# Substitutions in a minibinder against a SPOR domain-containing protein

The target was a SPOR domain-containing protein from Rhodobacterales.

Target sequence: MKASLSAEDAAVTAAIDAVSRQLSAAVTREVPADTIPKGTRLVQLGAFDSPEIAREQWDKLNRRFAVYLGSKDRVVQKATSGGRVFYRLRAMGFEDIADARRFCSALVSEKADCIPVVTR

Starting binder: GDRLIFDIIVNGKPYKMIEDVPYELSEAEQRMLFRMVHDSLEALLREALGPEVELKMTMTVVDLDN

Predicted starting complex, target first:
Amino acid sequence: MKASLSAEDAAVTAAIDAVSRQLSAAVTREVPADTIPKGTRLVQLGAFDSPEIAREQWDKLNRRFAVYLGSKDRVVQKATSGGRVFYRLRAMGFEDIADARRFCSALVSEKADCIPVVTR
Amino acid sequence: GDRLIFDIIVNGKPYKMIEDVPYELSEAEQRMLFRMVHDSLEALLREALGPEVELKMTMTVVDLDN
């Protein structure tokens, strides 16, 4: 009975976790970078070789940092440097610079990359 | 944005799932998300625990901006 109940609890927890990941993906809003007004406070979470890799990284970060990232919009911004194309992963939805700094402090304290930025 | 709080009872035992959404959900979107979560969870639970599993679920929406 106890082993059966413990196994049931593990199965339920795994099912809830799986549905939680499906829900997070379904409700993630991605804002096109070219629609963001100049002067908007964002954070940059990394830079990647493709938009698909950037979005995969968002999903990984959102699983680790759901309390922080779950309320933010995803931004994937194409950029070039030295003739090479790359994609910045950014988060949008900060009230002010202090909010963005607190967010990055939390991620950096857990060894995740995060830099407050302002759109130009 | 909105916070979605799911109170979940499986075979009489309580569980909770919380999801933050970066925008305000319409009533239609709330109903659609509830149905999606319920149907997905029911399918996974039936697979793991069999077709007689009892699932009860409610969703509460909290406006994080107020």
């Amino acid at each position: 009975m106890k082993a059966s109940l413990s196994a049931e609890d593990a199965a339920v927890t795994a099912a809830i976790d799986a549905v939680s990941r499906q829900l997070s993906a379904a409700v993630t809003r991605e804002v096109p970078a070219d629609t963001i007004p100049k002067g908007t406070r964002l954070v940059q979470l990394g830079a990647f070789d493709s938009p698909e890799i950037a979005r995969e990284q968002w999903d990984k970060l959102n699983r680790r940092f759901a309390v922080y990232l779950g309320s933010k919009d995803r931004v994937v911004q194409k950029a070039t440097s030295g003739g090479r194309v790359f994609y910045r992963l950014r988060a949008m939805g900060f009230e002010d610079i202090a909010d963005a700094r607190r967010f990055c402090s939390a991620l950096v304290s857990e060894k995740a990359d995060c830099i407050p930025v302002v759109t130009r | 944005g909105d916070r979605l709080i799911f109170d979940i009872i499986v075979n009489g035992k309580p569980y909770k799932m919380i999801e933050d959404v970066p925008y305000e959900l319409s009533e239609a979107e709330q109903r659609m998300l509830f149905r999606m979560v319920h149907d997905s969870l029911e399918a996974l639970l039936r697979e793991a625990l069999g077709p007689e599993v009892e699932l009860k679920m409610t969703m509460t929406v909290v406006d994080l901006d107020n």

All structures and outcomes here were computed, and none was measured.

## E19Q and P22G

The binder with E19Q and P22G was predicted to bind more avidly than the starting template. On strand 2, Gln19 kept Glu19's packing against target Leu23, Ser24 and Val27 but lost the hydrogen bond to Ser24. In the following loop, Pro22 had rested on target Ser71, whereas Gly22 only grazed Gly70 and Ser71. These contacts did not explain the gain. Both substitutions entered the template.

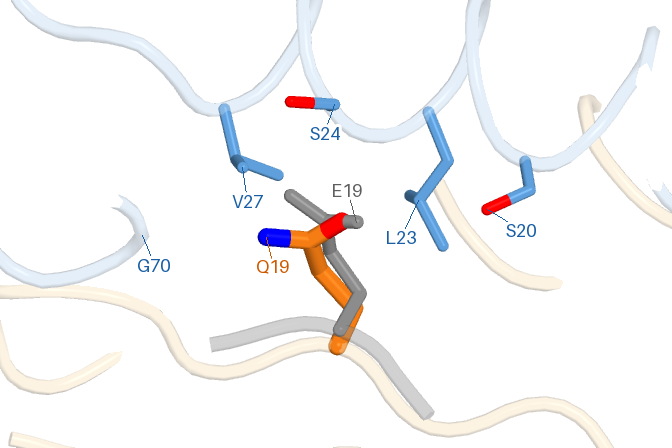
E19Q near target Leu23, Ser24 and Val27, with the old side chain gray, the new one orange and target residues blue. These views use one predicted model apiece and draw its polar contacts as dashes; the description keeps to bonds found in a majority of the models.

## S40V and L44P

Against the template, S40V with L44P was computed to be about equivalent. On helix 1, Val40 traded serine's hydrogen bond to target Gln22 for packing against Val19 and Gln22. Pro44 met target Ala15 as leucine had, although proline usually strains a helix. The template was kept.

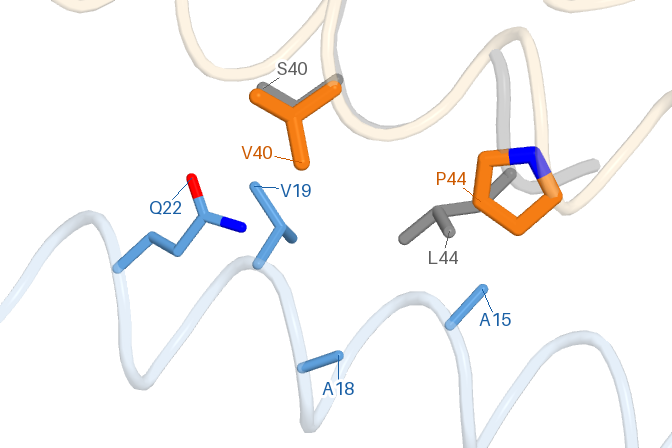
S40V and L44P near target Ala15, Val19 and Gln22.

## L44F and L49I

L44F with L49I appeared inconsequential for predicted binding. The larger Phe44 reached beyond target Ala15 to Ala18 and Val19, while Ile49, also on helix 1, kept leucine's contact with target Glu8. The wider coverage brought no evident benefit, and neither was adopted.

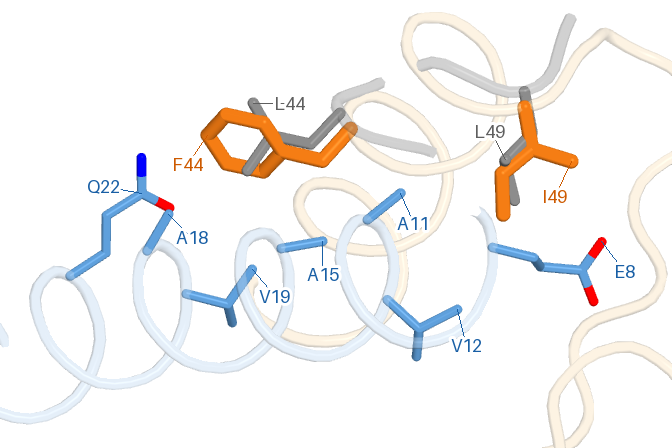
L44F and L49I near target Glu8, Ala15, Ala18 and Val19.

## K13R, E24R, E42R and L44I

For K13R, E24R, E42R and L44I, the predicted outcome was essentially unchanged affinity. On strand 2, Lys13 had formed a salt bridge with target Asp9, which Arg13 merely brushed. Binder positions 24 (loop) and 42 (helix 1) had no steady target contact with either charge, and Ile44 still met target Ala15. The template stood.

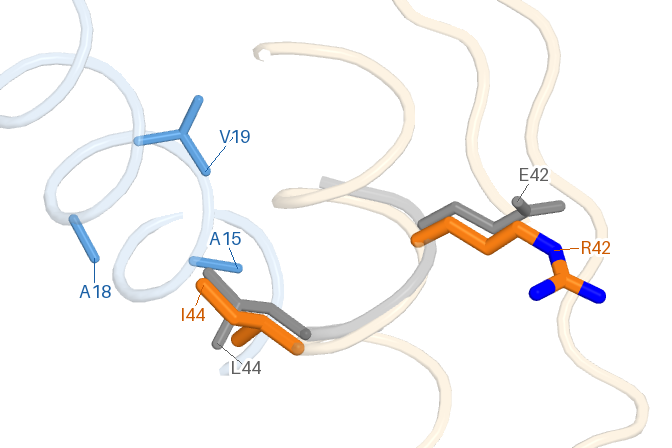
L44I and E42R, with target Ala15, Ala18 and Val19.

## M36Y, V37R, S40G and L49F

The computed binding call for M36Y, V37R, S40G and L49F was a large loss. In the template, these helix 1 positions had engaged target Glu8, Val19, Gln22, Leu23 and Ala26. The variant could not be placed reliably, so its contacts were unknown. Arginine may have been ill suited to Val37's nonpolar site against target Val19 and Leu23, but no single cause was isolated. The variant was dropped.

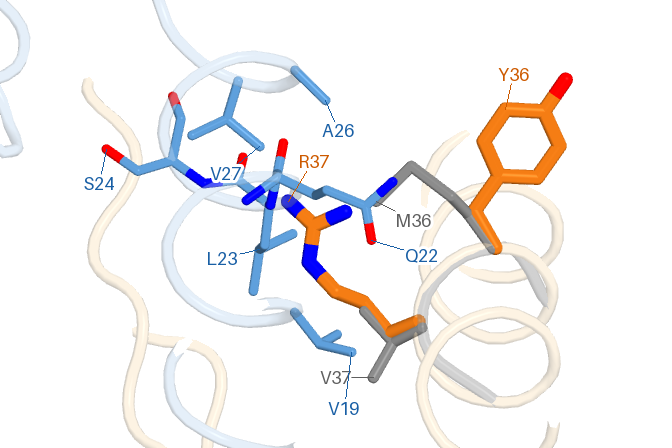
M36Y and V37R laid onto the template's pose, near target Val19, Gln22, Leu23 and Ala26.

## M17D, V21I, G22A and L44Y

With M17D, V21I, G22A and L44Y, the modelled association deteriorated sharply. On strand 2, Met17 had covered target Ile16, Val19 and Ser20; the short, charged Asp17 made no lasting contact. Ile21 shifted from target Val27 to Ala66 and Gly70, Ala22 met Val27, and Tyr44 spread over Ala15, Ala18 and Val19. Binder Tyr23 lost its hydrogen bond to the target Val27 backbone. Lost nonpolar cover and a shifted loop may both have contributed. None was kept.

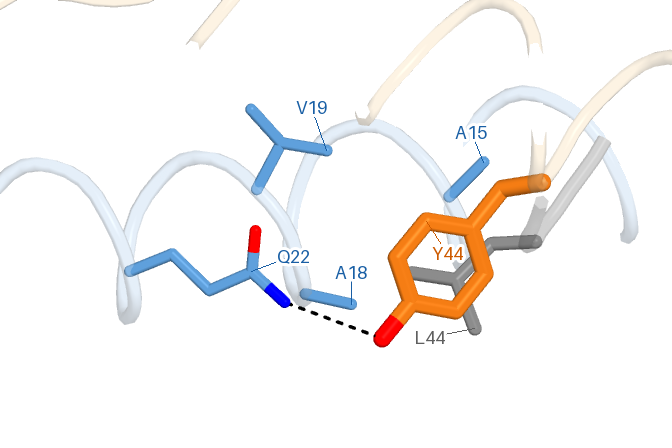
L44Y near target Ala15, Ala18 and Val19.

## Y23E and L44F

The binder with Y23E and L44F was expected to bind less avidly than the template. Loop residue Tyr23 had hydrogen-bonded to the target Val27 backbone and lain against Arg29; Glu23 hardly reached Arg29, despite their opposite charges. Phe44 again covered target Ala15, Ala18 and Val19. Its earlier tolerance cast suspicion on the loss of tyrosine. The template was kept.

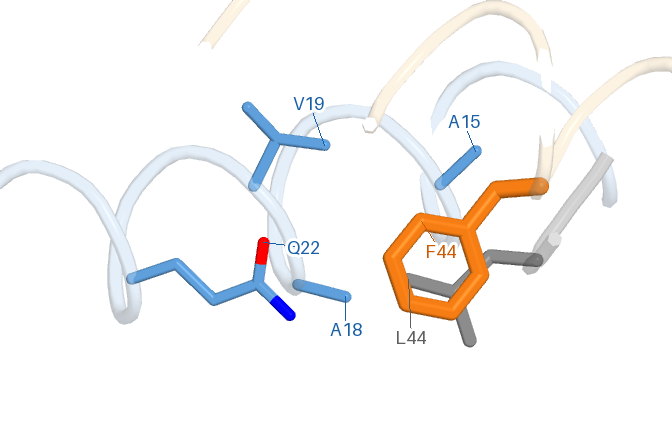
L44F near target Ala15, Ala18 and Val19.

## L45G and A48V

Relative to the template, L45G with A48V was predicted to be roughly equivalent. On helix 1, Gly45 gave up leucine's packing against target Val12 and Ala15, while Val48 settled onto target Ala11, which alanine had only skimmed. The changes may have offset each other. Neither was adopted.

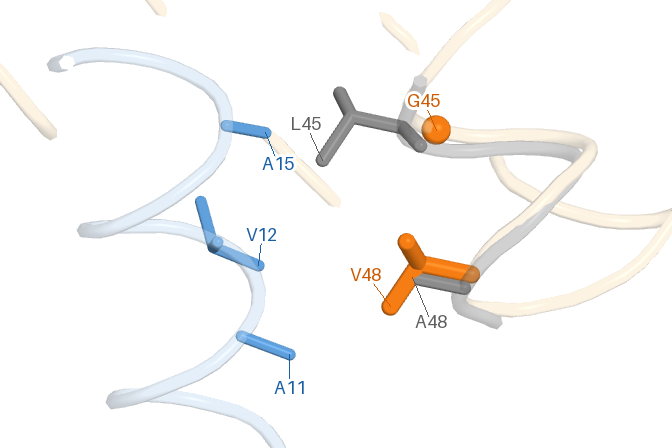
L45G and A48V near target Ala11, Val12 and Ala15.

## K13R and L44I

K13R with L44I appeared to matter little for predicted binding. This time Arg13 preserved lysine's salt bridge to target Asp9, and Ile44 preserved leucine's contact with target Ala15. Both kept the original chemistry, and the template stood.

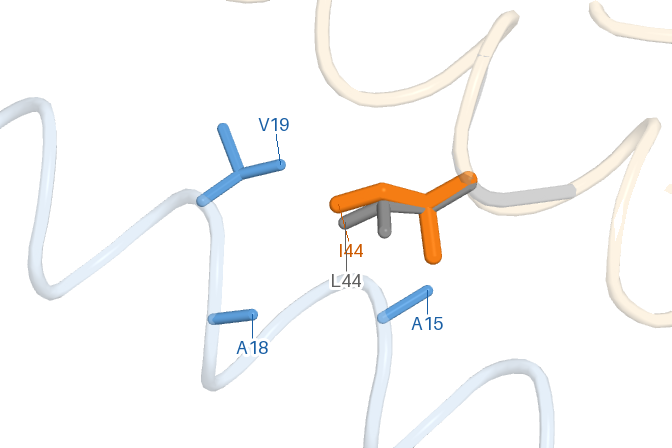
L44I near target Ala15, Ala18 and Val19.

## K13E and V37M

For K13E and V37M, the prediction was no appreciable change in affinity. Glu13 lost the salt bridge to the like-charged target Asp9. Met37 kept valine's contacts with target Val19 and Leu23 and added Gln22, while binder Met36 lost Leu23 and Ala26. The bridge seemed dispensable here, though compensation was possible. The variant was set aside.

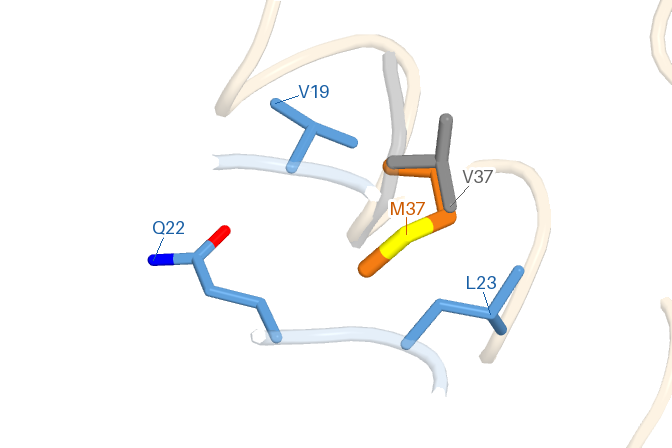
V37M near target Val19, Gln22 and Leu23.

## K13R, Y15R, D20V and E47K

The computed binding call for K13R, Y15R, D20V and E47K was a gain. On strand 2, Tyr15 had hydrogen-bonded to target Asp9 and packed against Val12 and Ile16. Arg15 kept that packing, formed a salt bridge with Asp9, and hydrogen-bonded to the Asp9 backbone and Thr13. Arginine can lay its long stem across nonpolar residues while its tip reaches polar ones.

On the same strand, Asp20 had scarcely met the target, whereas Val20 nestled against target Ala66, Gly70 and Ser71. Arg13 still paired with target Asp9, and position 47 on helix 1 stayed out of steady contact. Binder positions 15 and 20 were plausible contributors, though neither was isolated. All four substitutions entered the template.

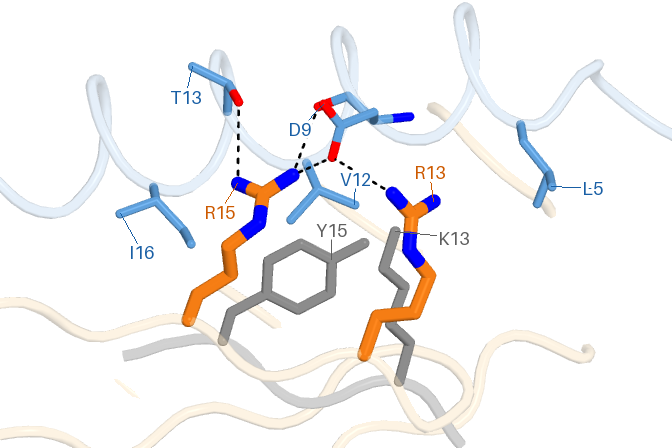
Y15R and K13R near target Asp9, Val12, Thr13 and Ile16.

## G22H, Y23D, L33M and A48F

With G22H, Y23D, L33M and A48F, the modelled association weakened greatly. His22 met target Val27, and Asp23 exchanged tyrosine's backbone hydrogen bond and packing for a salt bridge to target Arg29. On helix 1, Met33 moved from target Val27 to Leu23, and Phe48 spread over Ala11, Ala14 and Ala15. The new contacts apparently could not offset the rearrangement around target Val27. None was kept.

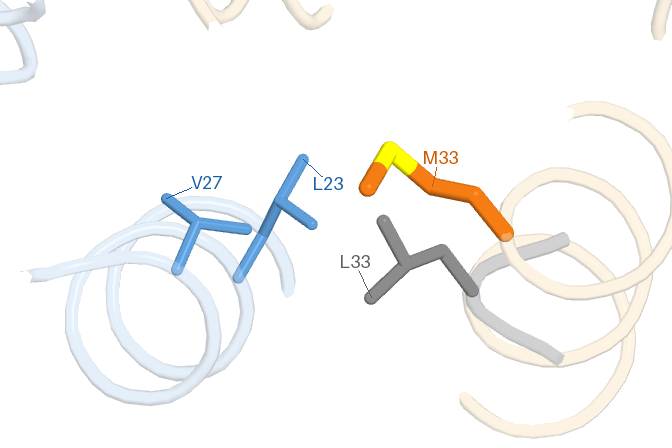
L33M near target Leu23 and Val27.

## V10Y, R15Y, M36D and L44T

The binder with V10Y, R15Y, M36D and L44T was predicted to bind less avidly than the template. Tyr10, on strand 1, added target Glu8 to valine's Val12 contact, and Thr44 still met target Ala15. Tyr15 gave up arginine's salt bridge to target Asp9 and hydrogen bond to Thr13, while Asp36 lost methionine's packing on target Leu23 and Ala26. Either loss could have mattered. The template stood.

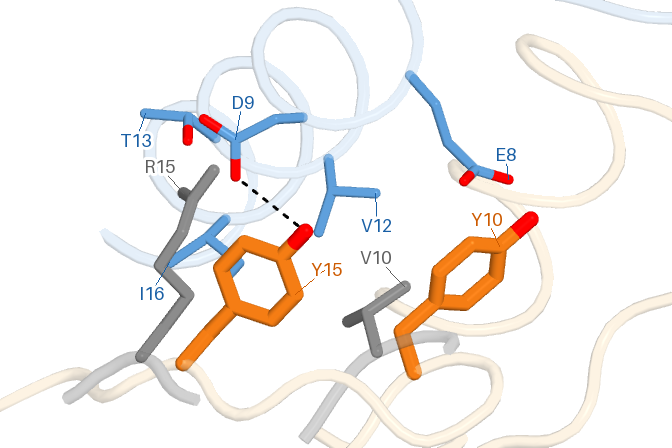
R15Y and V10Y near target Glu8, Asp9, Val12, Thr13 and Ile16.

## G22E, L33F, L41V and L45F

Against the template, G22E, L33F, L41V and L45F together were computed to be far worse. Glu22 met target Ser71, but Phe33 lost leucine's contact with Val27. On helix 1, Val41 left target Ala15, Ile16 and Val19 for Leu23, and Phe45 left Val12 and Ala15 for Ile16 and Val19. Binder Tyr23 also lost its contacts. The binder seemed to have slid along the target helix, perhaps because side-chain sizes no longer matched. The variant was dropped.

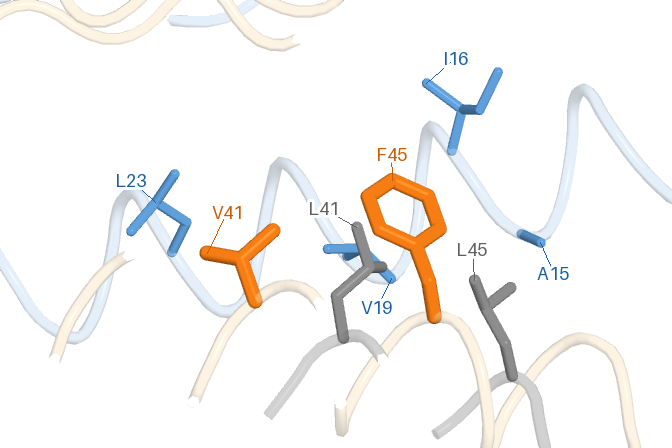
L41V and L45F, with the old binder laid onto the new pose, near target Ala15, Ile16, Val19 and Leu23.

## M36Q and L44F

M36Q with L44F appeared detrimental to predicted binding. Met36 had packed against target Leu23 and Ala26, whereas the polar Gln36 only brushed Ala26. Phe44 made the same contacts as when it was tolerated, making position 36 the likelier cause. Neither was adopted.

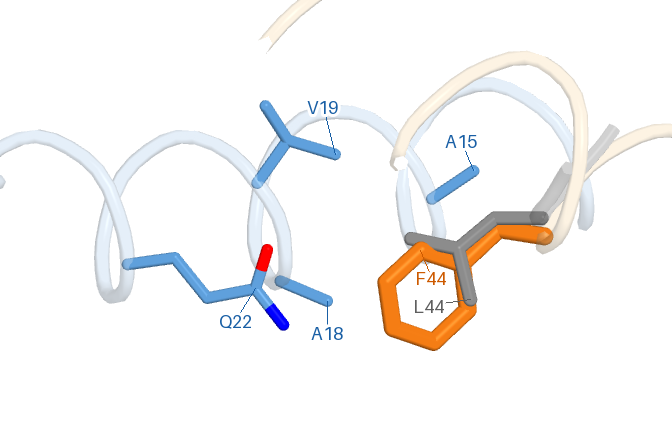
L44F near target Ala15, Ala18 and Val19.

## V20D and S40D

For V20D and S40D, the predicted outcome was a loss of affinity. Asp20 gave up valine's packing on target Ala66, Gly70 and Ser71, and Asp40 lost serine's hydrogen bond to target Gln22. Both carboxylates made only glancing contacts, with no positive partner. The template was kept.

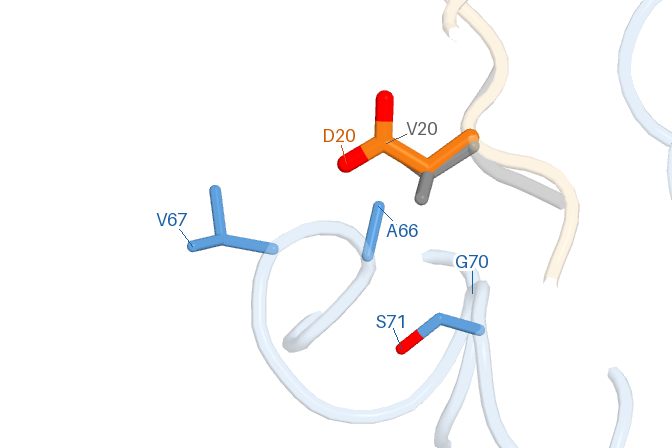
V20D near target Ala66, Gly70 and Ser71.

## V20N, M36V, V37M and L45M

The computed binding call for V20N, M36V, V37M and L45M was a loss. Asn20 retained only target Gly70, and the shorter Val36 left Leu23 and Ala26, just grazing Gln22. Met37 added target Gln22, while Met45 kept Val12 but lost Ala15. Thinner nonpolar packing was a plausible cause. None was kept.

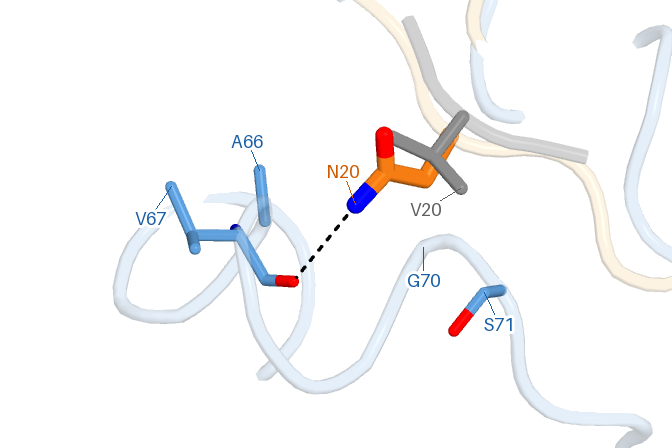
V20N near target Ala66, Gly70 and Ser71.

## Y23F and L49A

With Y23F and L49A, the modelled association deteriorated severely. Phe23 packed against target Val27 and Arg29 but, lacking tyrosine's hydroxyl, made no hydrogen bond to the Val27 backbone. Ala49 lost leucine's packing on target Glu8 and Ala11. Their shares of the loss could not be separated, and the template stood.

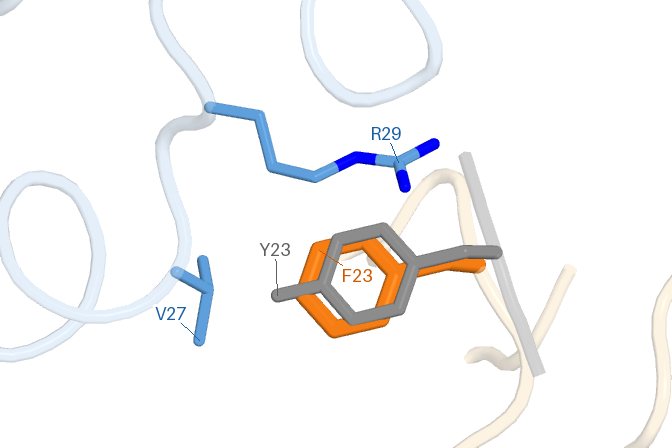
Y23F near target Val27 and Arg29.

## R13K and V20D

The binder with R13K and V20D was expected to bind less avidly than the template. Lys13 maintained the salt bridge to target Asp9, while Asp20 kept Ser71 but lost Ala66 and Gly70. Lysine and arginine had seemed interchangeable at position 13, so the missing valine was the likelier cause. The variant was dropped.

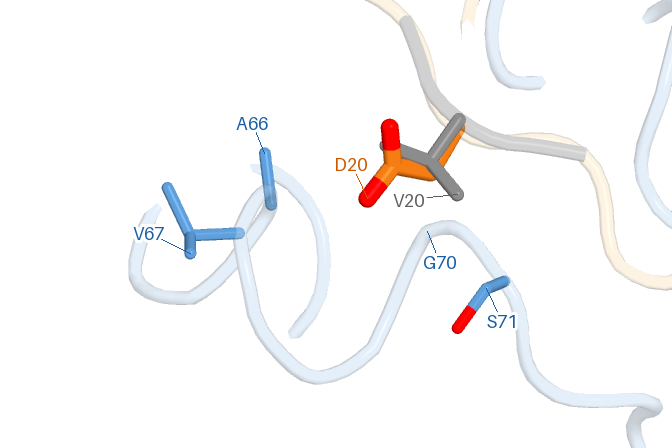
V20D near target Ala66, Gly70 and Ser71.

## The final design

The best design carried K13R, Y15R, E19Q, D20V, P22G and E47K. It had a confidently modelled interface and was predicted to bind far better than the starting binder.

Final binder: GDRLIFDIIVNGRPRKMIQVVGYELSEAEQRMLFRMVHDSLEALLRKALGPEVELKMTMTVVDLDN

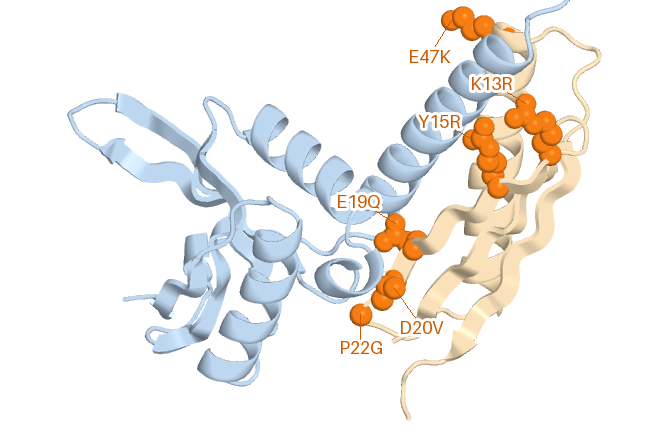
The final complex, with the target pale blue, the binder pale orange and side chains that differ from the start as orange spheres.

## What this target wants from a binder

The predictions favored nonpolar cover along the target helix from Val12 to Val27, supplied by binder Phe6, Ile8, Val10, Met17, Leu33, Met36, Val37 and Leu41. Around that core, they favored Arg15 beside target Asp9 and Thr13, Val20 against target Ala66 and Gly70, and Tyr23 bonding to the target Val27 backbone. Binder Gln19 and Gly22 were favored as a pair, and position 49 tolerated leucine or isoleucine. Binder positions 13 and 44 were permissive, and extra bulk at 44 brought no evident gain.

Because substitutions came in groups, the warnings remained inferences. The predictions disfavored variants that replaced Tyr23, put polar side chains at 20, shortened or polarized Met36, put charge at 17 or 37, or resized several core leucines together.